Fitting a nanobody to the KH-like domain of Der

The site on the KH-like domain of the GTPase Der from Rhodopirellula baltica posed a mixed chemical problem. Its strands exposed aromatic and aliphatic side chains among small polar ones, with arginines and lysines nearby. A binder had to cover the greasy surface while compensating any polar groups that it pulled out of water.

The target sequence was: SRVSTGELNRILRAAIEQHPPAMYQGRRPKIFYATQVSTEPPTVVVMCSDPKALTHDYQRYLIGWMRDHLPFGEVPIKLYMQQRS

The starting nanobody was: QVQLVESGGGLVQAGGSLRLSCAASGFTSRIINMAWFRRAPGKEREFVAAINWSRGDTFYTDSVKGRFTISRDHAKNTVSLQMNSLRPEDTAVYYCAALTVSIRGGKPTFKTYWGQGTRVTVSA

In silico complex, binder last:
């Protein structure tokens, strides 16, 4: 399935607000926005300040949140973190 | 070579309007979306708006909803940001960004490109 950019970002911002990412090397990583790249499998790219700071566990949290709140829930979701620069 | 060139910045009084434009050239990979970011003096760059290149659906940061409109023109290969009801806190250098994808063997590779920025100053 495909979701709008607006819906994707609304759902992900709710996830971040509920459980923000931890500090990494003295700084809290920022998530700017996300976009869906493909549908088979559902593939989401998250634009962020530092992909290394968004841990494997945090990414699993985001995947679980998306599975629960978007029409991806029963298929594998691919999640990529892309540095803005 | 890939280029993103912003234009349309300037000085405007609060309550005024400006239209920014960003011309994209030299892309060989598929553009997924284009976006505007801004950097105010003393602050880090922040997201403003994004538009899906093919479908045209949009997303805005809360502080600009209802005042700013992002649009794209496939024929001119441009993205624009119409900024209405401008406030002093909108003062920033505005940057155009593009996200591309290329697929090799079914695996996506993503790349982000940035323009040099255009300065917007909103006086009280």
């Amino acid at each position: 399935s495909r979701v709008s950019t607006g819906e994707l970002n609304r759902i992900l911002r709710a996830a971040i607000e509920q459980h923000p990412p931890a500090m990494y090397q003295g700084r809290r990583p920022k998530i700017f926005y996300a976009t869906q790249v493909s549908t088979e499998p559902p593939t989401v790219v998250v634009m962020c300040s530092d992909p290394k700071a968004l841990t494997h566990d945090y990414q699993r949290y985001l995947i679980g949140w998306m599975r629960d709140h978007l029409p991806f829930g029963e298929v594998p979701i691919k999640l990529y973190m892309q540095q803005r620069s | 070579q890939v280029q993103l060139v912003e234009s349309g910045g300037g000085l405007v009084q609060a309550g005024g309007s400006l239209r920014l434009s960003c011309a994209a050239s030299g892309f060989t990979s598929r553009i997924i979306n284009m976006a505007w970011f801004r950097r105010a003096p003393g602050k880090e760059r922040e997201f403003v708006a994004a538009i899906n290149w093919s479908r045209g659906d949009t997303f805005y940061t809360d502080s600009v909803k209802g005042r700013f409109t992002i649009s794209r023109d496939h024929a001119k290969n441009t993205v624009s940001l119409q900024m209405n009801s401008l406030r002093p806190e909108d003062t920033a250098v505005y940057y155009c960004a593009a996200l591309t994808v290329s697929i090799r063997g079914g695996k996506p590779t993503f790349k982000t490109y940035w323009g040099q920025g255009t300065r917007v100053t909103v006086s009280a």

All structures and binding effects here were model predictions, and experiments might show something different. Numbering ran sequentially along each chain, not by an antibody scheme. Every mutation was in the nanobody, usually in its binding loops (CDR1, CDR2 and CDR3), and each variant was compared with the template, the best design up to that point.

Ile32→Val + Pro108→Tyr left predicted affinity about the same. In CDR1, valine rested on target Val37 as isoleucine had. In CDR3, tyrosine kept proline's contact with target Tyr80, reached Val37 and hydrogen-bonded to Ser38. These added contacts brought no clear benefit, and the starting design remained the template.

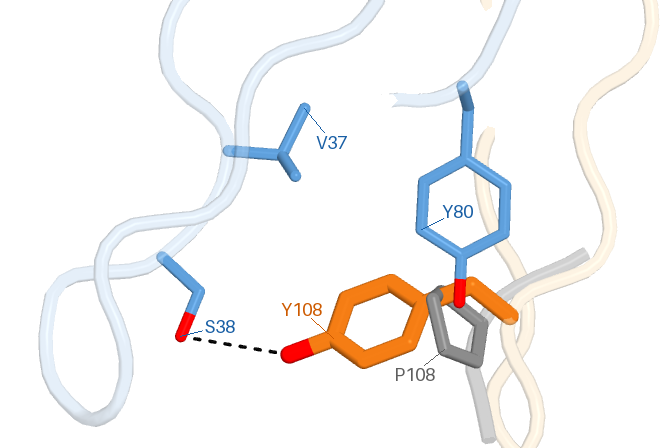
Pro108→Tyr is shown with the old side chain gray, the new one orange, and target Val37, Ser38 and Tyr80 blue. Only one of the repeated predictions is pictured each time, with dashes for its possible hydrogen bonds; the discussion ignores those that don't recur across predictions.

Val101→Pro + Pro108→Tyr + Thr112→Ser, all in CDR3, was predicted to be harmless but no help, and was not kept. Position 101 lost its faint contact with target Val37, and Tyr108 only grazed target Tyr80. Serine brushed target Met47 and Arg84, where threonine had packed. The thinner contacts did not explain the unchanged outcome.

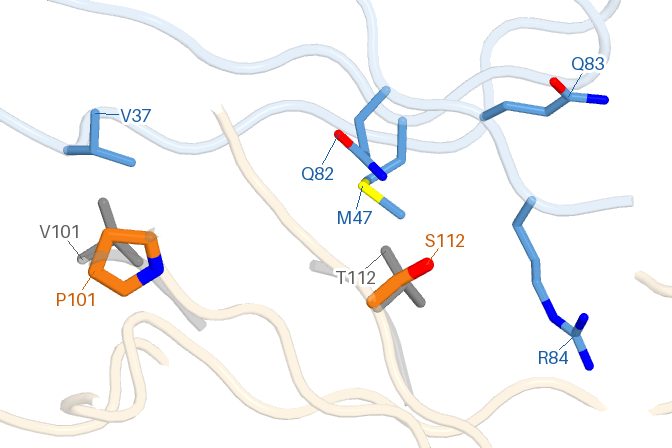
Thr112→Ser and Val101→Pro are shown with target Val37, Met47 and Arg84.

With Arg55→Ala, predicted binding was stronger. This CDR2 arginine had lain against target Arg2, putting two positive charges together. Alanine hardly reached that residue, which now formed a salt bridge with binder Asp57, while binder Arg30 gained a hydrogen bond to the backbone of target Val37. Relief of repulsion was the likely cause, and this variant became the template.

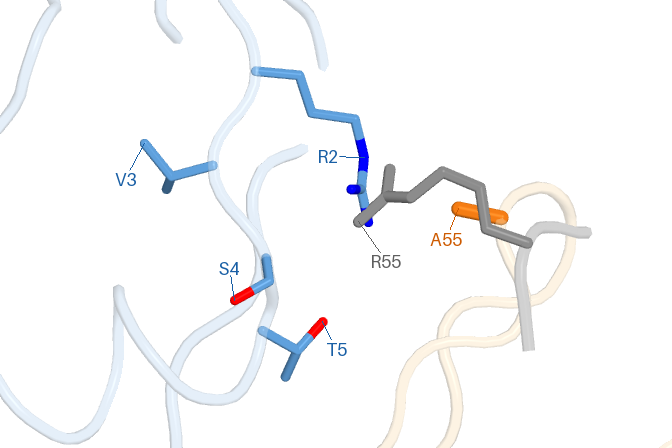
Arg55→Ala is shown with target Arg2, Val3, Ser4 and Thr5.

Pro108→Tyr alone made little difference to predicted affinity. The ring traded proline's contact with target Tyr80 for packing on Val37 and a hydrogen bond to Ser38. Binder Arg30 lost its backbone bond, and binder Asp62 its salt bridge to target Arg13. Gains and losses may have cancelled, and the template stood.

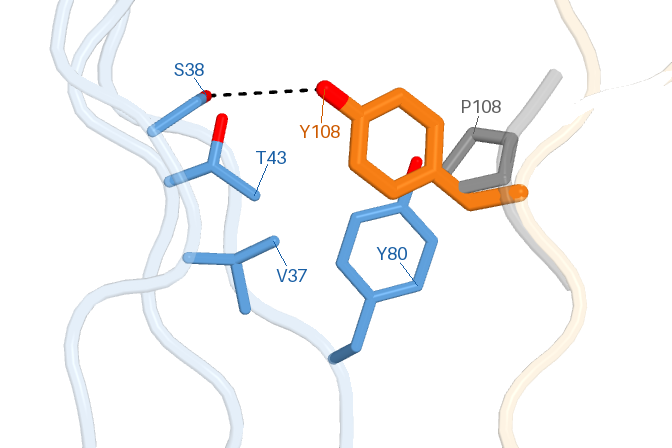
Pro108→Tyr is shown with target Val37, Ser38, Thr43 and Tyr80.

After Ile32→Tyr + Asp57→Phe + Phe59→Ile, predicted affinity fell sharply, and the nanobody could not be placed reliably. In the template, Ile32 had touched target Val37, Asp57 had made polar bonds to target Arg2 and Thr5, and Phe59 had covered target Asn9 and Tyr33. Phenylalanine could not replace those polar bonds, but no single mutation could be blamed. All three were dropped.

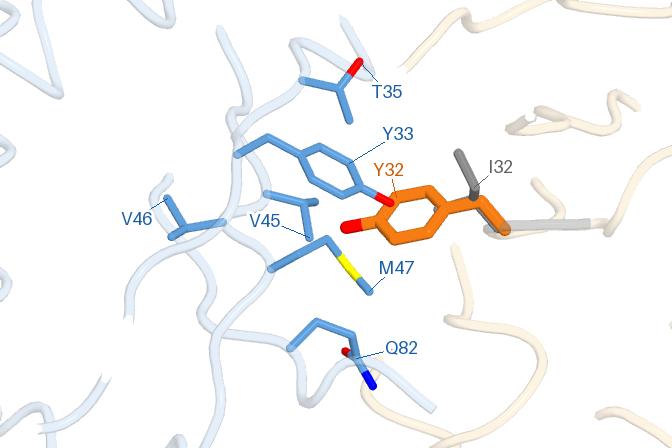
Ile32→Tyr is shown near target Tyr33, Thr35, Val45 and Met47, with the old binder laid onto the new pose.

Arg30→Val was predicted to be harmful and was discarded. The CDR1 arginine had hydrogen-bonded to the backbone of target Val37, whereas valine, short and lacking a side-chain donor, found no lasting contact. That loss may have contributed, as may a shift that brought binder Arg45 close to the like charge of target Arg84.

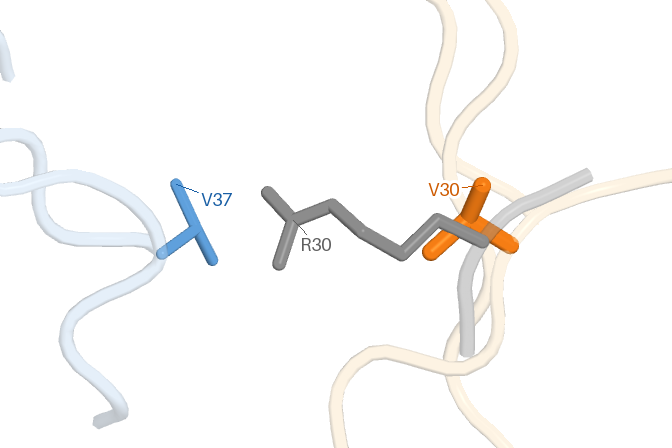
Arg30→Val is shown with target Val37.

Arg30→Tyr + Thr112→Leu made the modelled interaction much weaker. Tyrosine made no stable contact, although leucine settled against target Met47 and Arg84. Elsewhere, binder Ala35 and Phe37 lost their packing on target Tyr33 and Phe32, respectively, and binder Glu44 lost a salt bridge to target Arg27. The wider interface seemed disturbed, by either mutation or both, and neither was kept.

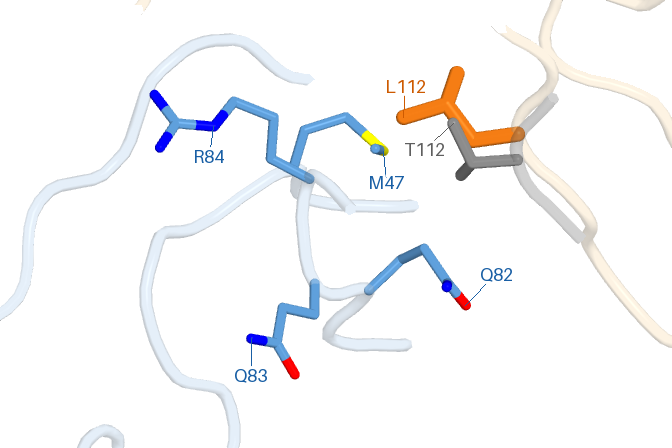
Thr112→Leu is shown with target Met47, Gln82, Gln83 and Arg84.

For Asn33→Gln + Ala55→Leu, predicted binding was far weaker, with no trustworthy model of the complex. Asn33 in CDR1 had both packed against and hydrogen-bonded to target Tyr33, while Ala55 had only skimmed target Arg2. Either longer side chain might have fitted poorly. The template was retained.

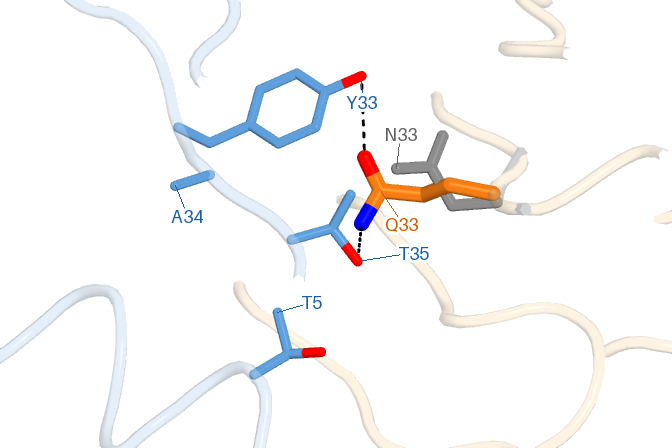
Asn33→Gln is shown with target Thr5, Tyr33, Ala34 and Thr35.

With Asn33→Asp + Ala55→Arg + Lys107→Thr, predicted affinity rose. Aspartate, nearly the same shape as asparagine, preserved the contacts with target Tyr33 and added a salt bridge to target Arg84. Arg55 again crowded target Arg2, which lost its bridge to binder Asp57. Position 107 made no persistent contact before or after, though removing lysine reduced the binder's positive charge. The new bridge plausibly outweighed the restored repulsion, but the effects were not separated. All three mutations entered the template.

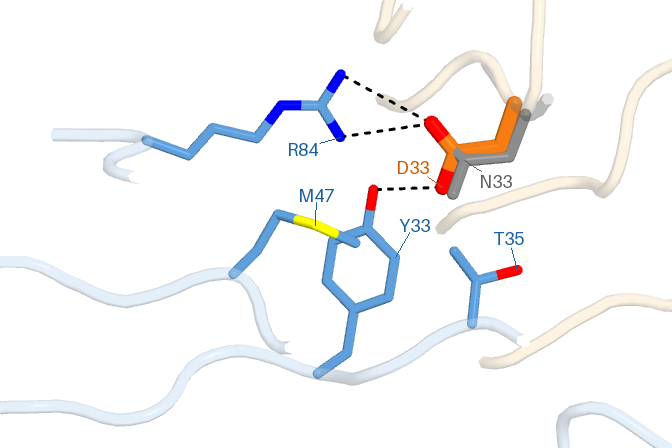
Asn33→Asp is shown with target Tyr33, Thr35, Met47 and Arg84.

Asp33→Asn + Pro108→Phe gave much lower predicted affinity and was set aside. Asparagine still held target Tyr33 but gave up the bridge to Arg84. Phenylalanine lay against target Ser38, Thr43 and Tyr80, with no hydroxyl to offer these polar groups. The lost charge pair was a reasonable suspect, though the ring could have shared responsibility.

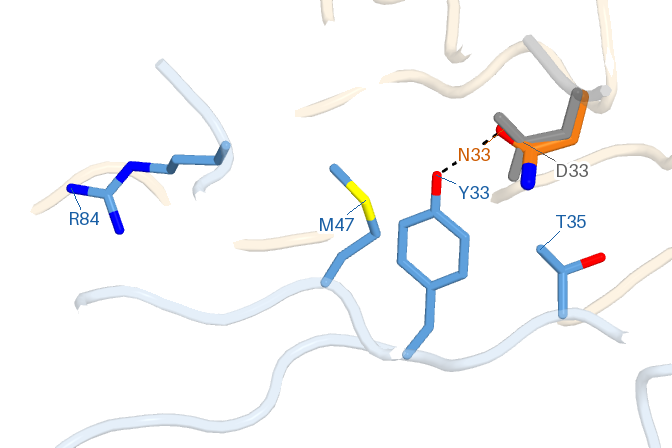
Asp33→Asn is shown with target Tyr33, Thr35, Met47 and Arg84.

Asp57→Asn weakened the modelled interaction, so aspartate stayed. In CDR2, it had hydrogen-bonded to both the backbone and side chain of target Thr5, whereas asparagine merely leaned on that helix residue. Since the two are similar in size, the site appeared to need the carboxylate, which accepts hydrogen bonds through both oxygens.

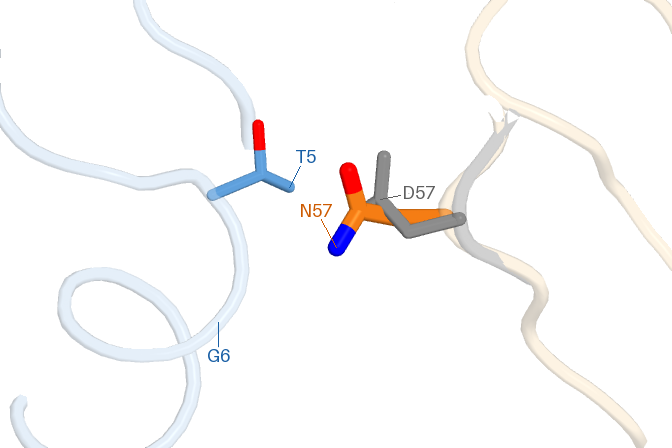
Asp57→Asn is shown near target Thr5 and Gly6, with the old binder laid onto the new pose.

Arg30→Pro + Ile32→Val was predicted to be neutral and was not adopted. Proline had no regular target partner, and valine only lightly touched target Thr35 and Val37. In this template Arg30 was already scarcely touching target Val37, which may explain why replacing it was tolerated here.

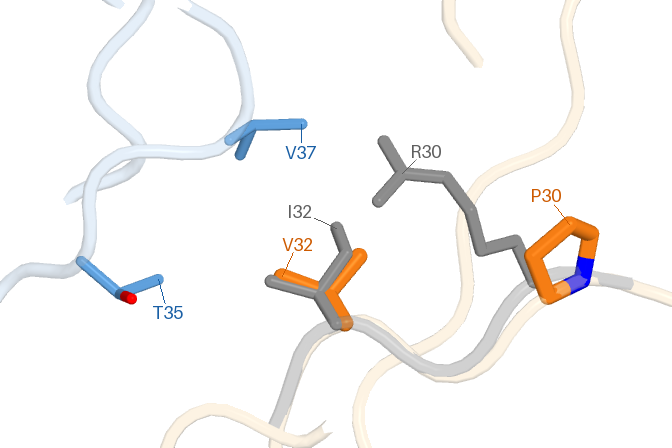
Ile32→Val and Arg30→Pro are shown with target Thr35 and Val37.

Arg55→Ala + Thr112→Asp produced stronger predicted binding and became the template. Alanine again removed the positive charge beside target Arg2, and binder Asp57 regained its bridge there. In CDR3, Asp112 exchanged threonine's hydrogen bond to the backbone of target Gln83 for a salt bridge with Arg84. Both mutations suited a basic surface, although their separate shares were unknown.

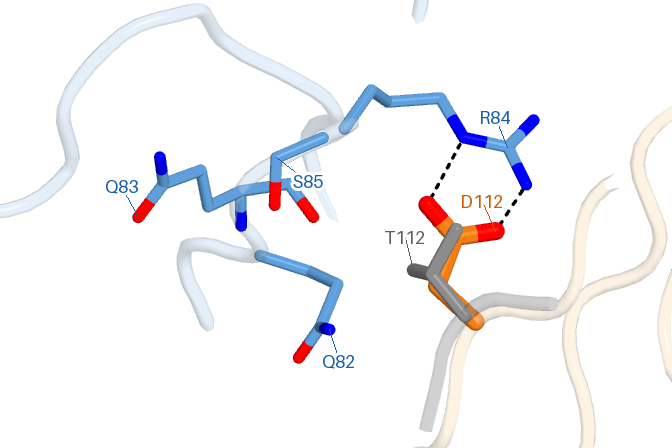
Thr112→Asp is shown with target Gln82, Gln83, Arg84 and Ser85.

Asp33→Val + Asp112→Thr was predicted to be very harmful, leaving no dependable binding pose. Valine could not reproduce the side-chain hydrogen bond to target Tyr33, and threonine could not form the salt bridge to target Arg84. Removing both acids from this region probably cost too much, and the template kept them.

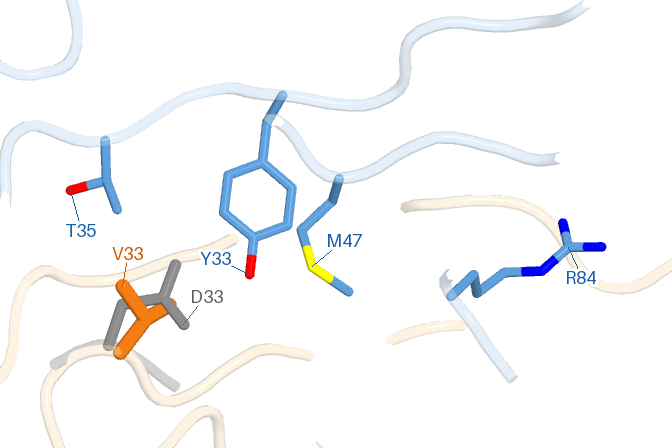
Asp33→Val is shown with target Tyr33, Thr35, Met47 and Arg84.

When Ile32→Val + Pro108→Tyr was made on this template, predicted affinity was higher, and the pair was carried forward. Valine maintained the contact with target Val37. Where proline had packed only on target Tyr80, tyrosine also spread over Val37, Thr43 and Lys78 and hydrogen-bonded to Ser38 and Thr43. The same pair had been neutral in the starting design, so the intervening mutations may have let the ring sit more snugly.

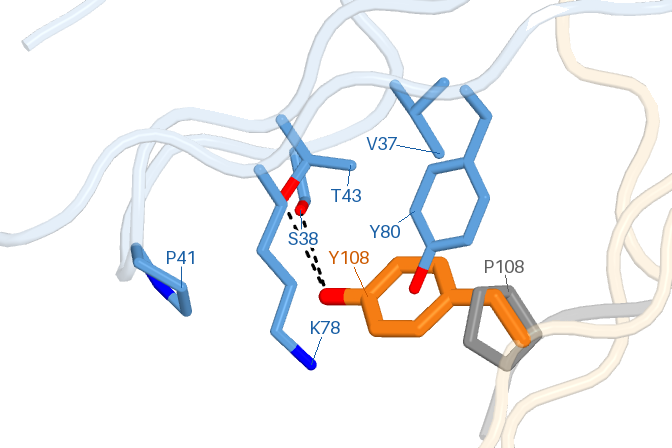
Pro108→Tyr is shown with target Val37, Ser38, Thr43, Lys78 and Tyr80.

Asn52→His + Phe110→Trp left the modelled interaction about as strong, and the template was unchanged. In CDR2, histidine kept the hydrogen bond to the backbone of target Gln36, lost the one to Thr35 and touched Arg2. In CDR3, tryptophan covered target Val37, Val45 and Tyr80 as phenylalanine had, and added Gln82. The extra bulk was apparently accommodated without benefit.

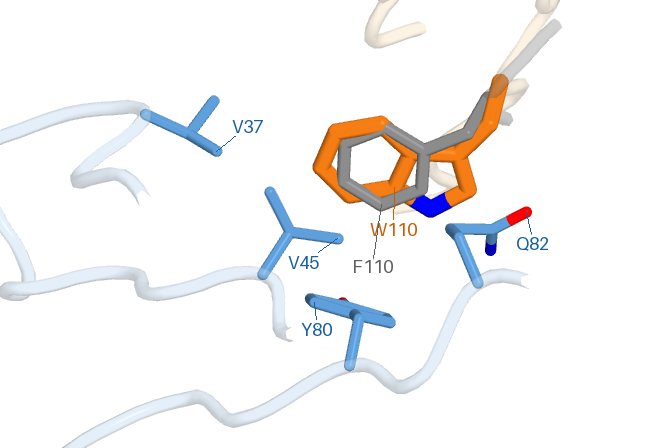
Phe110→Trp is shown with target Val37, Val45, Tyr80 and Gln82.

The best design overall carried Ile32→Val + Asn33→Asp + Arg55→Ala + Lys107→Thr + Pro108→Tyr + Thr112→Asp. Its predicted binding was far stronger than that of the starting nanobody, and its interface was modelled with confidence.

Its sequence was: QVQLVESGGGLVQAGGSLRLSCAASGFTSRIVDMAWFRRAPGKEREFVAAINWSAGDTFYTDSVKGRFTISRDHAKNTVSLQMNSLRPEDTAVYYCAALTVSIRGGTYTFKDYWGQGTRVTVSA

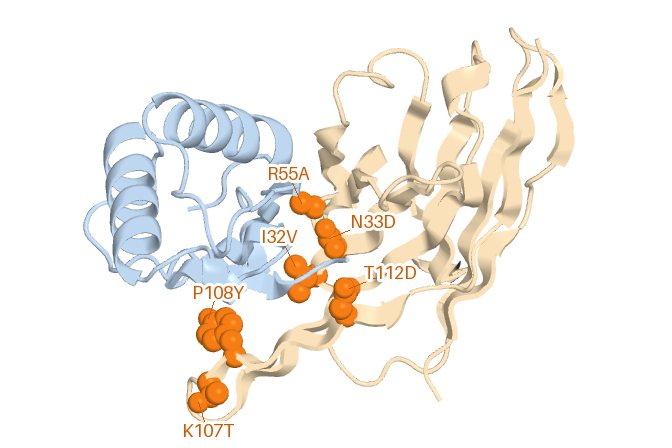
The final complex is shown with the target pale blue, the binder pale orange, and side chains that differ from the start as orange spheres.

Taken together, the predictions favored acidic side chains facing the target's arginines. Binder Asp33 and Asp112 paired with target Arg84, while binder Asp57 engaged target Arg2 and Thr5. Small, uncharged alanine suited position 55. The evidence was cleanest at positions 55 and 57, where single mutations isolated the effects.

Over the strands, the predictions favored aromatic and aliphatic cover. Framework Phe37 and Phe47 of the binder, never varied, joined Phe59 around target Tyr33. Binder position 32 accepted valine or isoleucine against target Val37, and position 110 accepted either large ring tried. Tyrosine at 108 supplied packing and hydrogen bonds, but accompanied a gain only alongside Val32 and after the charge changes.

The models argued against placing a positive charge beside target Arg2, neutralizing Asp57, or removing Arg30 while it held the target backbone. Every variant that lengthened binder position 33 or took away its acid also had much weaker predicted binding, although each carried a second mutation.